User: The target is the Por secretion system C-terminal sorting domain-containing protein from Chryseolinea.

Target sequence: MKPVIYPNPADEFIRIDNSNLCINLYTALGHEVPIVVTPRSDGQYMQVRHLPEGMYFIRTNDHENIALQKVIVLHDR

Starting antibody Fv, numbered sequentially along each chain: VH: EVQLVESGGGLVKPGGSLKLSCAASGFTGEEFDASWVRQTPEKRLEWVAMIYEVEDDKYYPDSVKGRFTISRDNAKNTLYLQMSSLRSEDTAMYYCARVILGDYTYYWGQGTLVTVSS VL: DIQMTQSPASQSASLGESVTITCLASQTVDVELAWYQQKPGKSPQLLIYAASNLADGVPSRFSGSGSGTKFSFKISSLQAEDFVSYYCQQQLNPPVTFGGGTKLEIK

This is the structural model for those sequences.
Amino acid sequence: MKPVIYPNPADEFIRIDNSNLCINLYTALGHEVPIVVTPRSDGQYMQVRHLPEGMYFIRTNDHENIALQKVIVLHDR
Amino acid sequence: EVQLVESGGGLVKPGGSLKLSCAASGFTGEEFDASWVRQTPEKRLEWVAMIYEVEDDKYYPDSVKGRFTISRDNAKNTLYLQMSSLRSEDTAMYYCARVILGDYTYYWGQGTLVTVSS
Amino acid sequence: DIQMTQSPASQSASLGESVTITCLASQTVDVELAWYQQKPGKSPQLLIYAASNLADGVPSRFSGSGSGTKFSFKISSLQAEDFVSYYCQQQLNPPVTFGGGTKLEIK
């Protein structure tokens, strides 16, 4: 089961709806990107406003399951 | 030790077809994507196909779209490039390349030569 | 598509000199830019990743700099084995694109 991730496309942040996940972000070519993730009562929030627009992959790990999910970063103008 | 070995290259007439193979071994990380990159006689490097582990998403540049198909057989740890409607400008050394998640290096094979000539 | 313009296409130099190679991206790639060396008959080998970081085992005479759209690659104190070809590659988004290459020749 992979977590629900939204919005997609994302502008400012990506919300991951499970609080107990280890989260990494990768570029379209698999290069790890430094992230800031803030836990809140309704999930984890990953900041993406600073990232170039494009395709990224979020890796989530809850120590039982690993998921890799595509997300698009697209900034409002 | 990561090893990628291409095969299946050769001489083919324009309009013909050819299927390239790339056998992989030695990967110890989380595989992320696999691709075919060609080097023309003019020494230009051109990406021609990519497939992601995630959902088998496939990407091609316009120059080969509709003519080339990337695929893989995970049981054999082998990547394929099916080429059809070949043209003289497709003459190149074809390399397979792979990326491990979090790695900055493409792992390259030694290449297989495709010559499209009358 | 992100186009990479690499210059010069060829460069002559003597042992012990320094050379600089430039790549321009048609749109920002942030720091997602690699430099490769290719010896005759071999596949490309990574020298610099993320614009400025040396790959493992690469001599310190190689360096890279830049971000956004303009990138530089420098070889200081040229050695005989350095007179081969060099390519930049943007690694931000597919399609993966390469510079046209620079062939470095000994005077």

Advisor: All structures and outcomes here are computed predictions, unchecked by experiment.

User: If you tried H:Val99 to Ile, what would you anticipate for binding?

Advisor: Essentially no predicted change. Valine grazes target Leu29 and the longer isoleucine rests against it, without evident benefit. The starting sequence remains the working design.

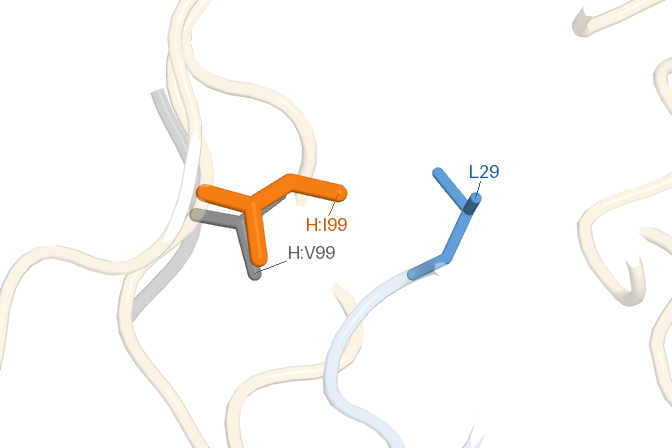
H:Val99 to Ile beside target Leu29, with the old side chain gray, the new orange and the target blue. Here and below, any dashes link polar atoms that lie close in one sampled model; the discussion ignores those that don't recur across predictions.

User: Does H:Asp103 to Ser leave affinity intact?

Advisor: Yes, predicted affinity holds. Either residue only skims target Gly30 and His31. Elsewhere, H:Tyr106 gains contact with target Leu29, while H:Glu55 loses its salt bridge to target Lys2. Aspartate stays.

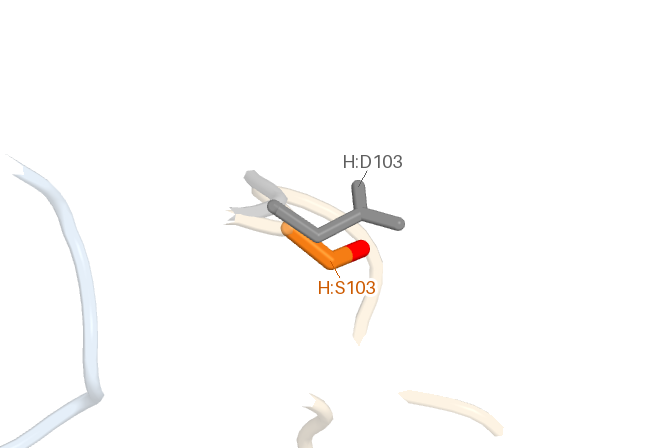
H:Asp103 to Ser, with no target residue close enough to show.

User: Is the H:Asp103 to Glu variant going to bind worse?

Advisor: No, about equally in the prediction. The longer acid remains just as peripheral, suggesting this side chain matters little. The working design is unchanged.

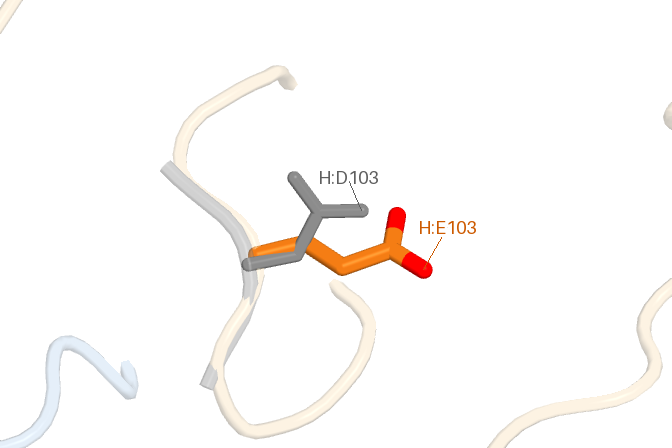
H:Asp103 to Glu, with no target residue within range.

User: What would you expect from H:Tyr52 to Lys, H:Ile100 to Ala and L:Leu92 to Gln together?

Advisor: A steep predicted decline, with no reliable pose, so none is kept. H:Tyr52 normally hydrogen-bonds to the target's Ala28 backbone and lies against Ala28, Met55 and Phe57. L:Leu92 meets target Pro52, while H:Ile100 has no stable contact. Putting polar groups on those greasy surfaces may be costly, but the mutations' effects cannot be separated.

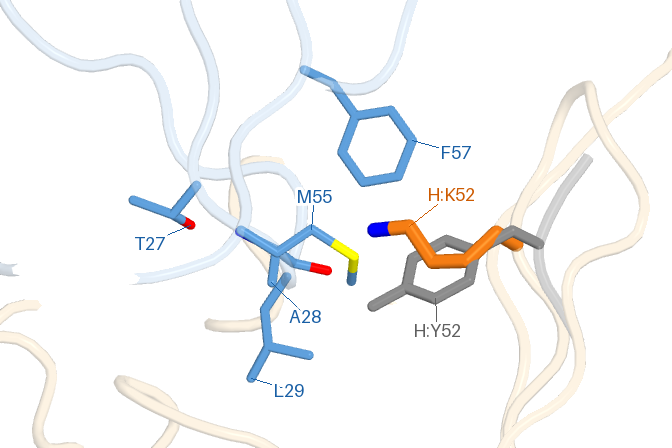
H:Tyr52 to Lys, overlaid on the earlier pose, with target Ala28, Met55 and Phe57.

User: Does affinity survive H:Val54 to Ile, L:Val29 to Ile and L:Glu32 to Leu?

Advisor: Yes, predicted affinity actually increases, making this the working design. In CDR-L1, L:Leu32 keeps target Thr27 and trades a hydrogen bond to His31 for contact with Val33, while L:Ile29 newly brushes target Pro52. H:Ile54 keeps target Leu68 but loses Phe57, and H:Glu55 switches from target Lys2 to Lys70. Burying more nonpolar surface may help, though no single mutation can be credited.

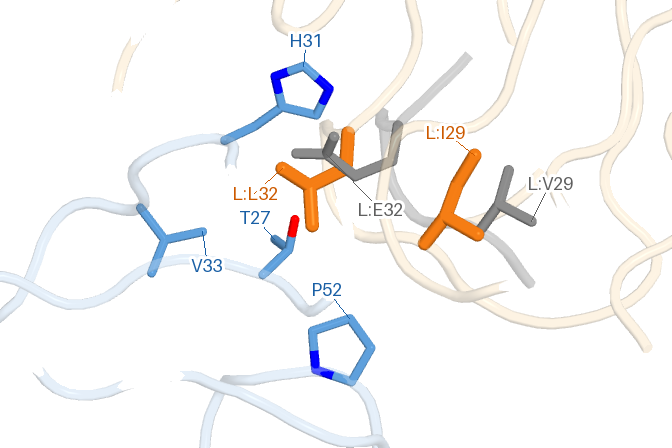
L:Glu32 to Leu and L:Val29 to Ile, with target Thr27, His31, Val33 and Pro52.

User: Will H:Asp103 to His with L:Gln90 to Asp bind worse?

Advisor: Yes, it is predicted worse, and both are dropped. H:103 keeps the working design's backbone hydrogen bond to target His31, and L:90 still hardly reaches target Leu29. However, L:Leu92 loses its backbone bond to target Ala28, and L:Pro94 leaves target Leu29. Given the earlier tolerance at H:103, a disturbed CDR-L3 is plausible, though unproven.

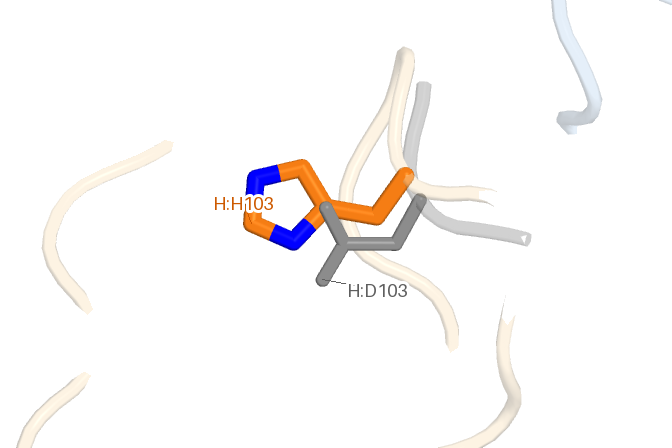
H:Asp103 to His, with no target residue near enough to draw.

User: What do you anticipate from H:Tyr106 to Phe?

Advisor: Essentially unchanged predicted binding. Tyrosine is at the fringe of target Leu29 and phenylalanine makes no lasting contact, so the hydroxyl seems dispensable. The working design keeps tyrosine.

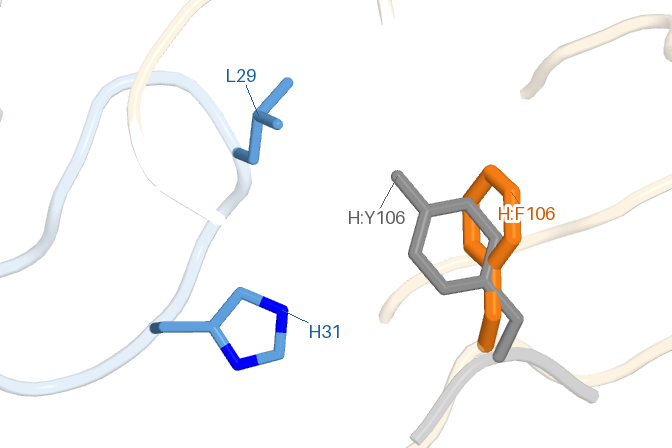
H:Tyr106 to Phe, with target Leu29 and His31.

User: Does L:Gln91 to Arg preserve affinity?

Advisor: Predicted affinity actually rises, and arginine joins the working design. Like glutamine, it makes a backbone hydrogen bond to target Thr27 and lies against His31, but it also bonds to the target's Leu29 backbone. H:Tyr104 and L:Leu32 now meet target His31 too. This long hydrogen-bond donor apparently outweighs the backbone bonds that CDR-H3 loses to target Gly30 and His31.

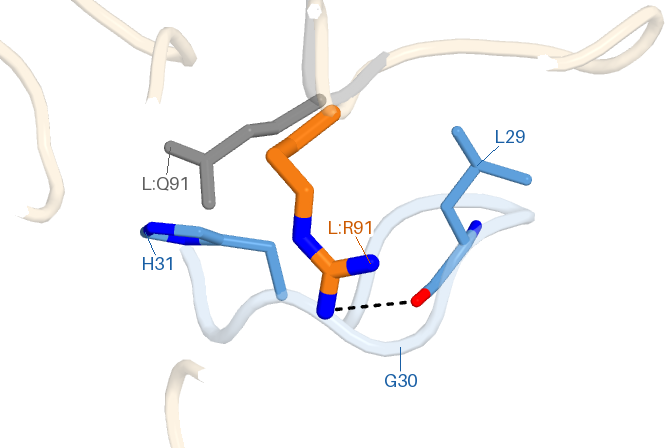
L:Gln91 to Arg, with target Leu29, Gly30 and His31.

User: Is H:Glu55 to Asp with L:Asn93 to Gln going to bind worse?

Advisor: No, it is predicted to bind better, and both enter the working design. The shorter acid retains the salt bridge to target Lys70. L:Gln93 gives up asparagine's hydrogen bond to the target's Glu53 backbone and only brushes that area. These contacts don't explain the gain.

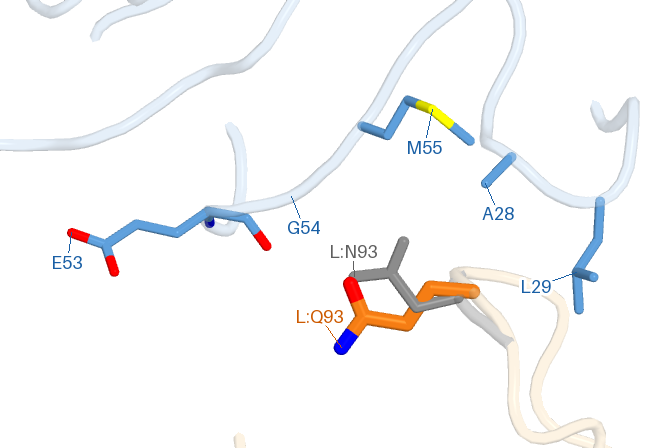
L:Asn93 to Gln, with target Ala28, Leu29, Glu53, Gly54 and Met55.

User: What outcome would you expect for L:Val96 to Thr?

Advisor: A large predicted decline, so valine stays. Both sit against target Leu29 and are similar in shape, but threonine replaces a methyl with a hydroxyl. Burying that polar group against leucine is the likely cost.

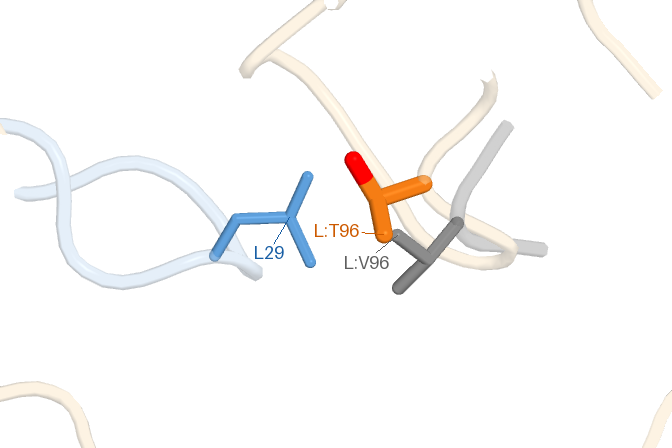
L:Val96 to Thr beside target Leu29.

User: Do H:Tyr104 to Trp, L:Ala50 to Leu and L:Leu92 to Ile leave affinity intact?

Advisor: No, predicted affinity drops sharply, and all are discarded. H:Trp104 keeps target His31 but loses Glu32. L:Ile92 keeps target Ala28 and Pro52 but loses Tyr56, and L:Leu50 lacks alanine's faint touch on target His31. L:Arg91 also loses its bond to target Leu29. The new shapes may fit poorly, but no one mutation can be blamed.

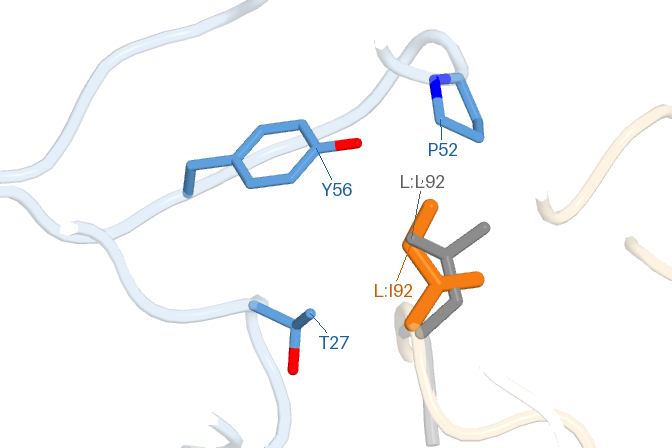
L:Leu92 to Ile, with target Thr27, Pro52 and Tyr56.

User: Will the H:Tyr104 to Ile variant bind worse?

Advisor: Yes, worse in the prediction, so tyrosine remains. Its ring lies against target His31 and Glu32, whereas isoleucine holds neither, probably lacking the reach and flat face.

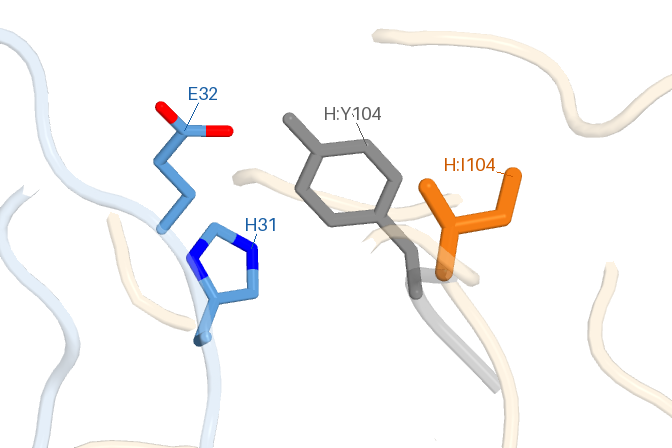
H:Tyr104 to Ile, with target His31 and Glu32.

User: What would you anticipate from H:Phe32 to Tyr, L:Leu92 to Ile and L:Gln93 to Val?

Advisor: A severe predicted decline, leaving no trustworthy pose; none carries forward. H:Phe32 nestles among target Ala28, Leu29, Gly30, Phe57 and Leu68, where a hydroxyl may be unwelcome. L:Gln93 has only light contacts, but branching near the backbone there and at L:92 could strain CDR-L3. The cause remains unresolved.

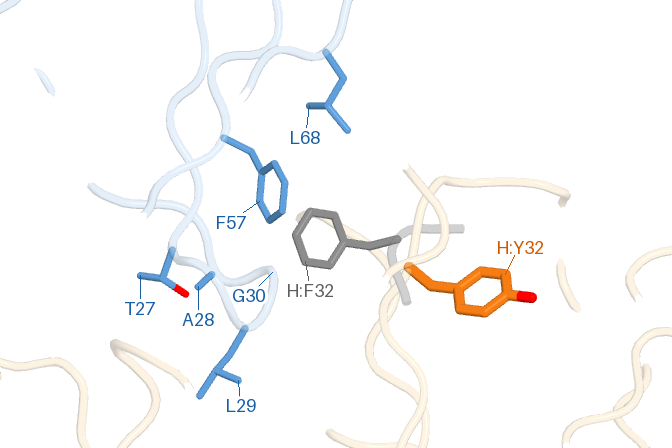
H:Phe32 to Tyr, with target Ala28, Leu29, Gly30, Phe57 and Leu68.

User: Does L:Leu92 to Pro leave affinity intact?

Advisor: No, predicted affinity falls steeply and the pose becomes uncertain, so leucine stays. It covers target Pro52 and Tyr56 and bonds backbone to backbone with Ala28. Proline is shorter, more rigid and lacks an amide hydrogen, which could undo both roles.

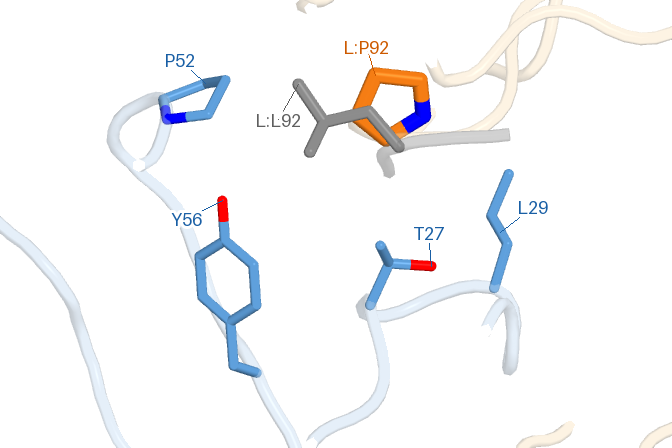
L:Leu92 to Pro, overlaid on the earlier pose, with target Thr27, Leu29, Pro52 and Tyr56.

User: Is L:Gln90 to Met going to bind worse?

Advisor: Yes, modelled binding weakens, and glutamine is retained. Both scarcely reach target Leu29, so the contacts offer no explanation. Glutamine may instead support the shape of CDR-L3.

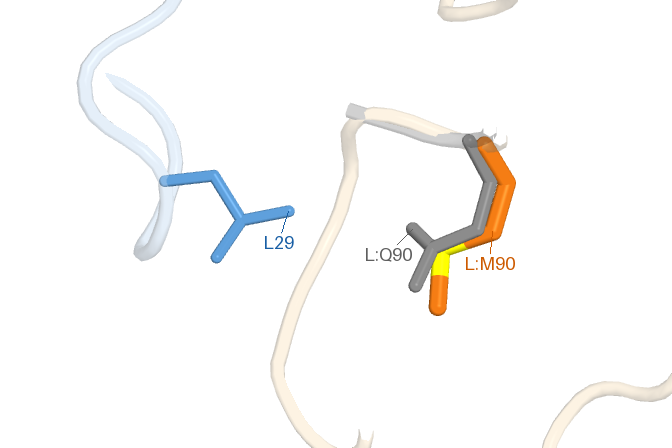
L:Gln90 to Met, with target Leu29.

User: Which design is best overall, and what does this target want?

Advisor: The best carries H:Ile54, H:Asp55, L:Ile29, L:Leu32, L:Arg91 and L:Gln93, and is predicted to bind far better than the start.

Final sequence: VH: EVQLVESGGGLVKPGGSLKLSCAASGFTGEEFDASWVRQTPEKRLEWVAMIYEIDDDKYYPDSVKGRFTISRDNAKNTLYLQMSSLRSEDTAMYYCARVILGDYTYYWGQGTLVTVSS VL: DIQMTQSPASQSASLGESVTITCLASQTIDVLLAWYQQKPGKSPQLLIYAASNLADGVPSRFSGSGSGTKFSFKISSLQAEDFVSYYCQQRLQPPVTFGGGTKLEIK

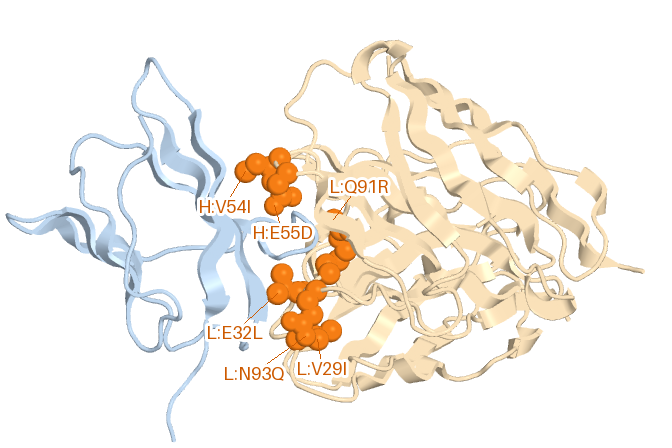
The final complex, with the target pale blue, the binder pale orange and mutated side chains as orange spheres.

The predictions favor enclosing target Leu29 in nonpolar side chains: H:Phe32, H:Met50, L:Pro94 and L:Val96. Target Met55, Phe57 and Leu68 form a hydrophobic surface covered by H:Phe32, H:Tyr52, H:Ile54 and H:Leu101. Arginine at L:91 bonds to the target's backbone, leucine at L:92 spans target Pro52 and Tyr56, and H:Tyr104 and L:Leu32 flank target His31. Acids complement the target's basic residues, with H:Glu30 at Arg59 and H:Asp55 and H:Asp57 at Lys70.

The predictions disfavor a hydroxyl at L:96, proline at L:92, isoleucine at H:104 and replacing L:Gln90. Changes to H:Phe32 and H:Tyr52 warrant caution, though they fare badly here only alongside other mutations. Modest substitutions at H:99, H:103 and H:106 make little predicted difference.